Mutating a nanobody against a thioredoxin domain-containing protein

The target is a thioredoxin domain-containing protein from Heterotrichida, possibly a single domain of it.

Target sequence: MAFLGKILHSKAGNVSTSILSFKSPLLLYFSASWCPPCRSFTPILSEFYTKVNTPKKQCEIIFSTFDETKNDFDDYYEKMPWLTIPFEDKDIVINLAKKFEIESIPTLVLIDEKGNALSKSCRHEVTNKGVEALYSFKLLLSKN

Starting nanobody, numbered sequentially along the chain: EVQLVESGGGLVQAGGSLRLSCVASGITLRNSTMAWYRQPPGNERDWVATIMPLLGLLADSVKGRFTVSRDNAKNTLYLQMNSLEPEDTATYYCWDFDRRIWGQGTLVTVSS

The two are predicted to dock like this:
């Protein structure tokens, strides 16, 4: 888990990266509040997350911010029900963006336990398929 | 005084190229996060590109056609625009995130 650091934040407090499960889909969400397409996609992703995780948790999302100030980050993260890389861990987010060759945002990446990208087009799956995107993610995860 | 001055706009045929420049004075662009936005006629400003010290990001609508870069020695931000389409017609602005200032804008008109 070194590629994610040691600590993630949630709405309910800090979470160790050691508790992350790769038996269910784990997605990295690259986004920023200054990006209008990101602001449009975040509520769509939130609806997906809520639906697929009710009543049983079936996937996890980790926000990776490109916001420049803590205040902008905090305001934007308020709209997100999932986990986040802490704002102060900018080096982790930049290293992940370089590793996955992130060239645009919003971008949603399905990752495996070793930190490899299983798909970098997960935003399109969620937008086009809604909750059915979960099945596509599970299928990719089972093949690895 | 801190100023951002865009240049390089003009009339161009569809399929053509332009390079926009944003020259900063009174500040140093090294290590700054800067962006390009555009305002199509009668519309809101749209995000085009952001450049951070170690990473550049593009809007999906321009990915593959536009490139954002900076020249620290010239204190200048660039937007290289290739394969221009009529939908790229807009006034283009540069933006400094730290100081929250806009340039005056440069008009790009793409004719079919």
């Amino acid at each position: 888990m070194a590629f994610l650091g040691k600590i993630l934040h949630s709405k309910a407090g800090n979470v160790s990266t050691s508790i992350l499960s790769f038996k269910s889909p784990l997605l990295l969400y690259f986004s920023a509040s200054w990006c209008p397409p990101c602001r449009s996609f975040t509520p769509i992703l939130s609806e997906f997350y809520t639906k697929v995780n009710t009543p049983k948790k079936q996937c996890e999302i980790i926000f990776s911010t490109f916001d420049e100030t803590k205040n902008d980050f905090d305001d934007y993260y308020e709209k997100m029900p999932w986990l986040t890389i802490p704002f102060e861990d900018k080096d982790i987010v930049i290293n992940l963006a370089k590793k996955f060759e992130i060239e645009s945002i919003p971008t949603l990446v399905l990752i495996d336990e070793k930190g490899n990208a299983l798909s970098k087009s997960c935003r399109h799956e969620v937008t086009n398929k809604g909750v059915e995107a979960l099945y596509s993610f599970k299928l990719l995860l089972s093949k690895n | 005084e801190v100023q951002l001055v865009e240049s390089g706009g003009g009339l161009v045929q569809a399929g053509g190229s332009l390079r926009l420049s944003c020259v900063a004075s009174g500040i140093t662009l090294r290590n700054s996060t800067m962006a390009w936005y555009r305002q199509p006629p009668g519309n809101e400003r749209d995000w085009v590109a952001t450049i951070m010290p170690l990473l550049g990001l593009l809007a999906d609508s321009v990915k593959g056609r536009f490139t954002v870069s900076r020249d620290n020695a010239k204190n200048t931000l660039y937007l290289q625009m290739n394969s221009l389409e009529p939908e790229d017609t807009a006034t283009y602005y540069c933006w400094d995130f730290d100081r929250r200032i806009w340039g005056q804008g440069t008009l790009v008109t793409v004719s079919s």

All structures and effects on binding described here are computed predictions, not measurements.

1. The first step is G56→I/L58→Y in the nanobody's CDR2. G56 grazes the target's I102 and E103, while L58 makes a backbone-to-backbone hydrogen bond with E103. The result is expected to be a stronger binder, and both mutations are kept. The contacts at these positions stay the same, so the reason is unclear, although framework residue K63 now rests against E103.

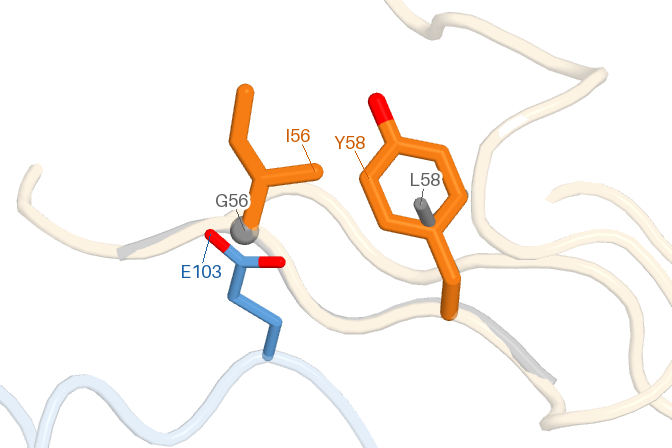
G56→I/L58→Y near target E103, with old side chains in gray, new ones in orange and target residues in blue. Throughout, dashed lines are the polar contacts of just the one model drawn; the text counts only contacts that most of the models share.

2. Y58→E/F97→D replaces the tyrosine bonded to target E103 and a CDR3 phenylalanine lying against target W34 and E68. This variant is predicted to bind far worse than the best design so far. The model finds no reliable placement for it. Each mutation puts a carboxylate near a target glutamate, so repulsion is plausible, as is lost packing on W34.

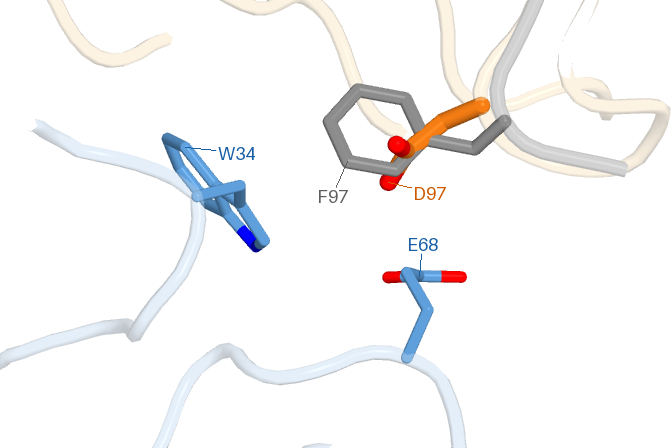
F97→D overlaid on the earlier design's pose, with target W34 and E68.

3. In T33→W/P53→E, the CDR1 threonine being replaced both touches and hydrogen-bonds to target E68; P53, in CDR2, has no consistent partner. The modelled interface deteriorates. W33 spreads across the target's F66, D67 and E68 but loses the hydrogen bond, and E53 finds nothing to hold. Extra surface may be poor compensation for a hydroxyl placed beside a carboxylate.

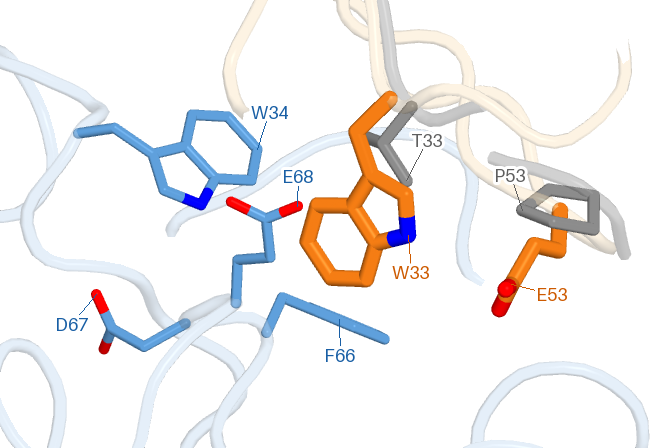
T33→W/P53→E beside target W34, F66, D67 and E68.

4. Y58→N/R100→Q changes the residue backbone-bonded to target E103 and the CDR3 arginine that forms a salt bridge with target D72. By the model, this design is much less likely to bind. N58 keeps the backbone bond and adds another to E103's main chain, whereas neutral Q100 loses steady contact. The missing salt bridge is the likelier cause, though the two effects cannot be separated.

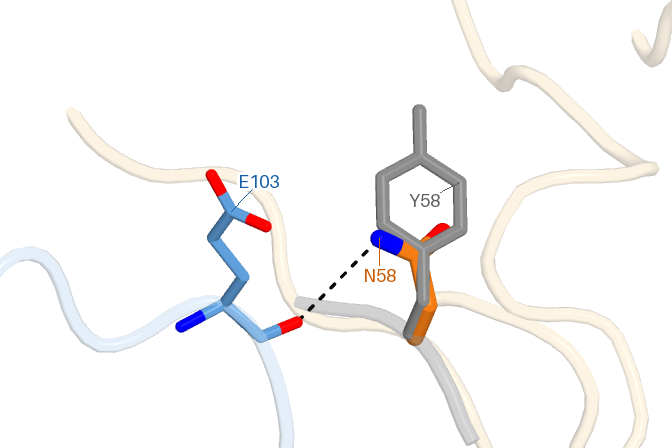
Y58→N next to target E103.

5. Next comes M52→L/L57→A, in CDR2. M52 leans on target F66, and L57 nestles among F66, I102, E103 and I105. The pair is predicted to be severely damaging. No dependable arrangement of the complex emerges. Alanine is probably too short to fill this largely hydrophobic patch, and a branched leucine may also fit less easily than methionine.

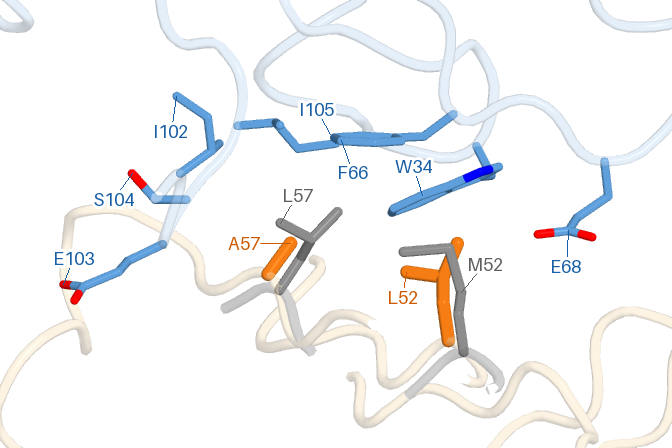
M52→L/L57→A with target W34, F66, E68 and I102 to I105.

6. Y58→F/F97→N alters the binder's contact with target E103 and the ring that covers target W34 and E68. A much weaker binder is expected. F58 preserves the backbone bond, but N97 leaves W34 and only brushes E68. Together with step 2, this suggests that position 97 needs a nonpolar side chain against the tryptophan.

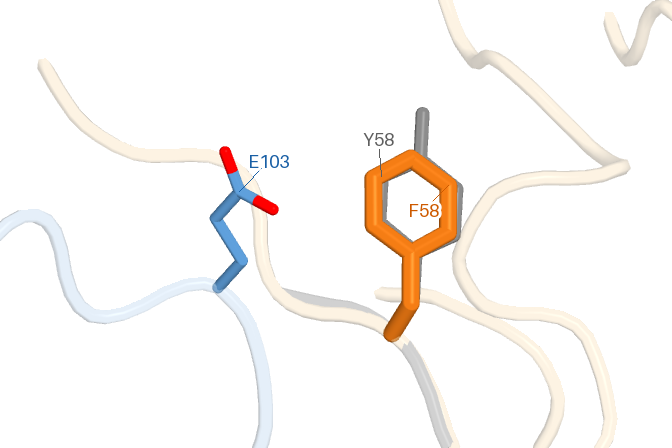
Y58→F next to target E103.

7. Both mutations in N31→D/T33→Y lie in CDR1, where N31 has no lasting target contact and T33 hydrogen-bonds to target E68. The variant is predicted to bind worse. D31 remains unengaged, and Y33 touches E68 without bonding to it. As with tryptophan, a large ring seems unable to reproduce the short polar contact.

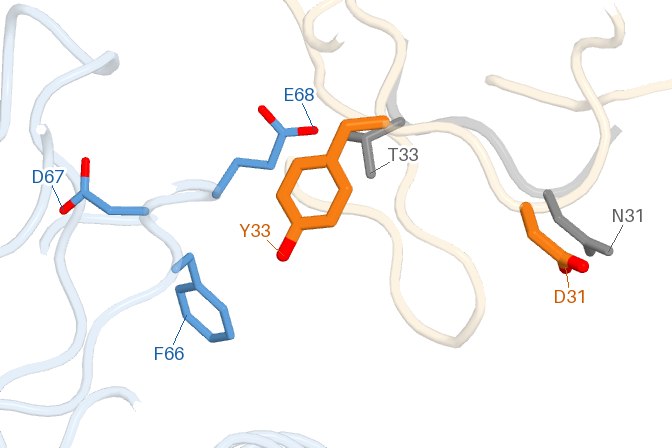
N31→D/T33→Y near target F66, D67 and E68.

8. T33→S/D98→R involves two neighbours of target E68: T33 bonds to it, while D98, in CDR3, holds a like charge close by. The modelled interface improves, and this becomes the best design so far. S33 retains both the hydrogen bond and the packing. R98 has no steady partner, so relief of repulsion is a reasonable explanation, although serine may contribute.

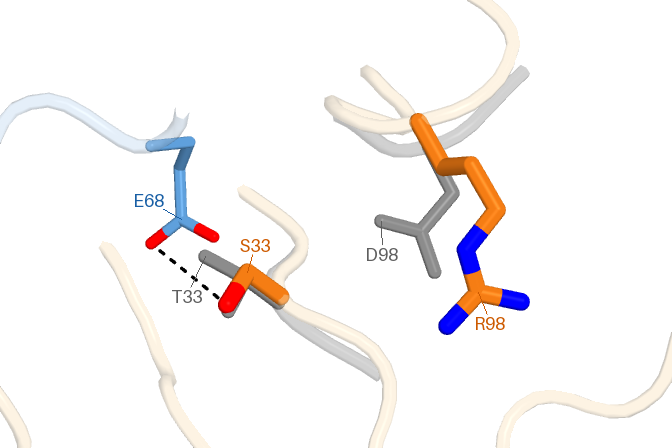
T33→S/D98→R around target E68.

9. With M52→I/P53→R, the binder gives up the methionine on target F66 and the adjacent proline, which has no regular contact. The model rates binding as less likely. I52 still meets F66 and R53 forms a salt bridge with target D91, but the binder's L54 comes away from target I94. A shift in CDR2 may cost more than the new charge pair supplies.

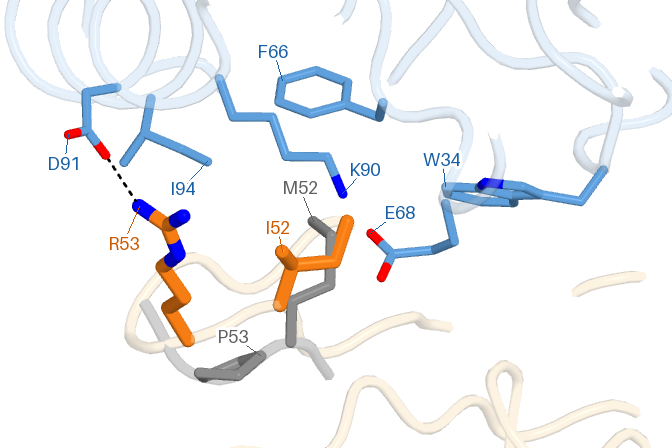
M52→I/P53→R with target W34, F66, E68, K90, D91 and I94.

10. P53→R/F97→I combines a mutation at the unengaged proline with one at the phenylalanine on target W34 and E68. The pair is predicted to be tolerated, with no clear gain, and is not kept. R53 has no stable partner this time, while I97 maintains both contacts. The binder's W95 now reaches W34, R98 bonds to the backbone of E68, and Y58's backbone bonds to target S104. Position 97 apparently need not be aromatic.

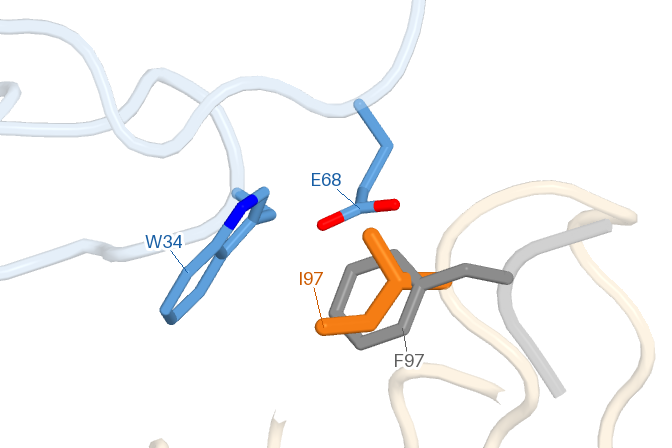
F97→I against target W34 and E68.

11. Y58→M/F97→V again replaces the tyrosine bonded to target E103 and the phenylalanine on target W34 and E68. This is predicted to be advantageous, and both mutations are carried forward. M58 makes backbone bonds to E103 and target S104, and V97 keeps phenylalanine's partners. Elsewhere on the binder, K63 forms a salt bridge with E103, W95 meets W34, and R98 bonds to E68's backbone. Slimmer side chains may let the surfaces settle together, but most of these contacts also appeared in step 10 without benefit, so they are an incomplete explanation.

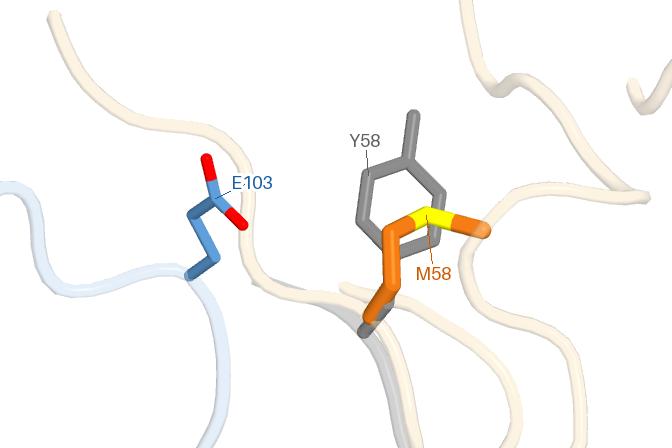
Y58→M next to target E103.

12. In L57→F/R100→K, the outgoing leucine contacts target F66 and I102 to I105, and the arginine pairs with target D72. Predicted binding is about the same, so the best design so far stands. F57 has the same neighbours and K100 keeps the salt bridge, while framework W47 trades target I105 for P36. Conserving hydrophobic bulk and positive charge seems sufficient here.

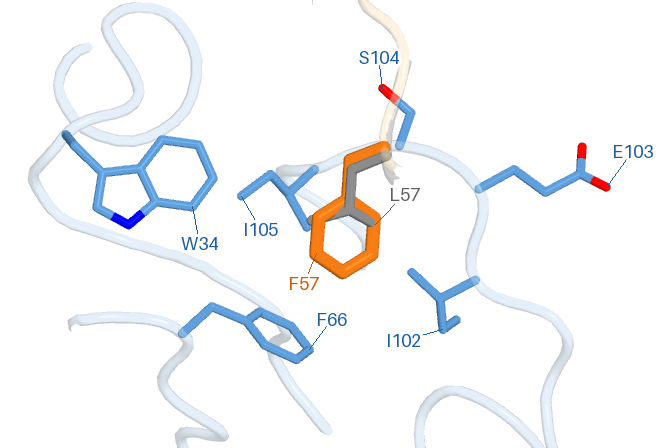
L57→F with target W34, F66 and I102 to I105.

13. I56→F/V97→T changes an isoleucine that skims target I102 and E103 and the valine on target W34 and E68. The modelled interface deteriorates sharply. F56 only skims I102. T97 keeps valine's contacts, but the binder loses W95 on W34, L57 on S104 and the salt bridge from K63 to E103. Threonine is close to valine in shape, so its polarity is suspect, though the ring at 56 could also disturb CDR2.

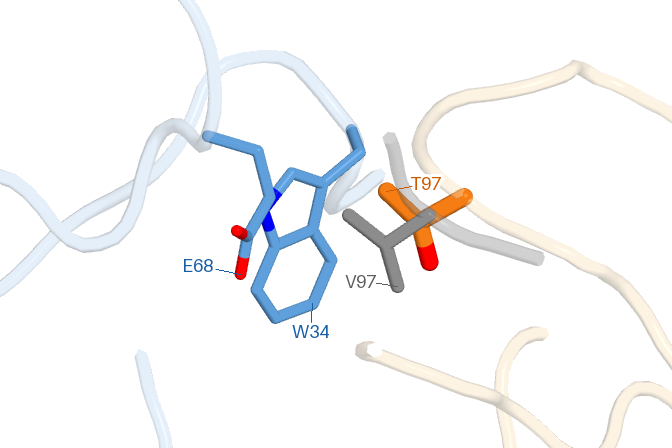
V97→T against target W34 and E68.

14. L57→I/M58→L alters adjacent CDR2 residues: L57 sits against target F66 and I102 to I105, and M58 makes backbone bonds to E103 and S104. Conservative as the mutations look, the design is expected to be a far weaker binder. I57 no longer reaches F66, and L58 loses the S104 bond. Branching nearer the backbone may keep isoleucine from spanning the patch as leucine and phenylalanine do.

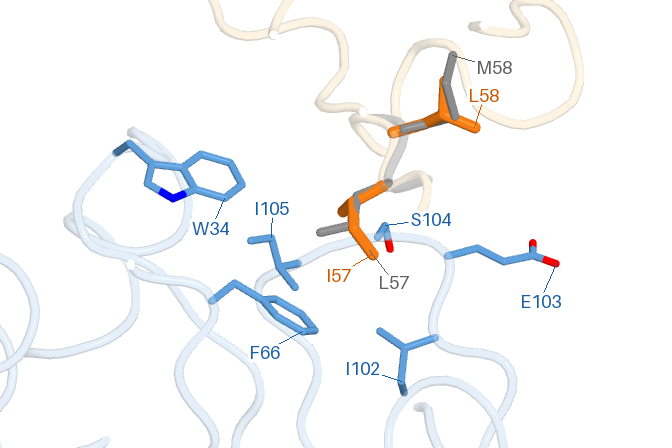
L57→I/M58→L with target W34, F66 and I102 to I105.

15. S33→N/I56→Y replaces the serine hydrogen-bonded to target E68 and the isoleucine at the edge of target I102 and E103. The model predicts much worse binding. N33 touches E68 without a hydrogen bond, and Y56 remains peripheral. The binder's V97 loses E68, and R98 now bonds to that glutamate through its own backbone instead of to E68's. Polarity alone seems insufficient at 33, although this is also another setback involving an aromatic at 56.

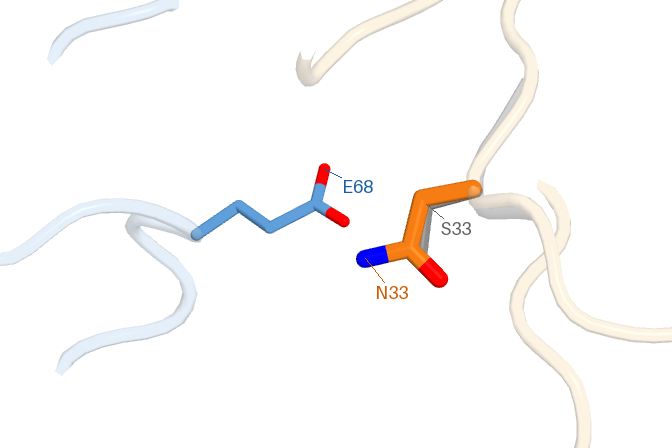
S33→N beside target E68.

The best design overall comes from step 11 and carries T33→S/G56→I/L58→M/F97→V/D98→R. It is predicted to bind far better than the starting nanobody, with a confidently modelled interface.

Final sequence: EVQLVESGGGLVQAGGSLRLSCVASGITLRNSSMAWYRQPPGNERDWVATIMPLLILMADSVKGRFTVSRDNAKNTLYLQMNSLEPEDTATYYCWDVRRRIWGQGTLVTVSS

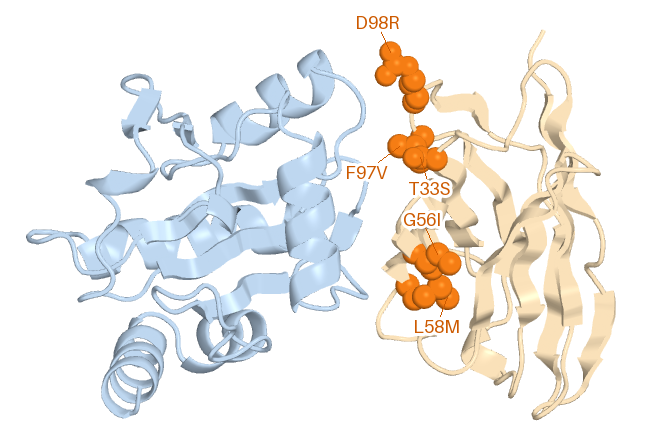
The whole final complex, with the target in pale blue, the binder in pale orange and side chains that differ from the start as orange spheres.

The predictions favor a binder that covers two hydrophobic areas, though the paired mutations make each single-position preference an inference. Target W34 is surrounded by the binder's W47, T50, W95 and a nonpolar residue at 97, best valine in this series, with Y37 bonding to its backbone. Target F66 is met by M52, L55 and leucine or phenylalanine at 57, which also reaches I102 and I105. Nearby, the binder's L54 rests on target I94.

Around these areas, the model favors serine or threonine at 33 for target E68, arginine over aspartate at 98, and arginine or lysine at 100 for target D72. Position 58, methionine in the best design, bonds through its backbone to target E103 and S104, while the binder's K63 and D60 pair with target E103 and R123, respectively. The predictions argue against polar residues at 97, larger side chains at 33, alanine or isoleucine at 57, a neutral residue at 100 and acids near target E68 or E103, and less clearly against aromatics at 56 and branched replacements for M52.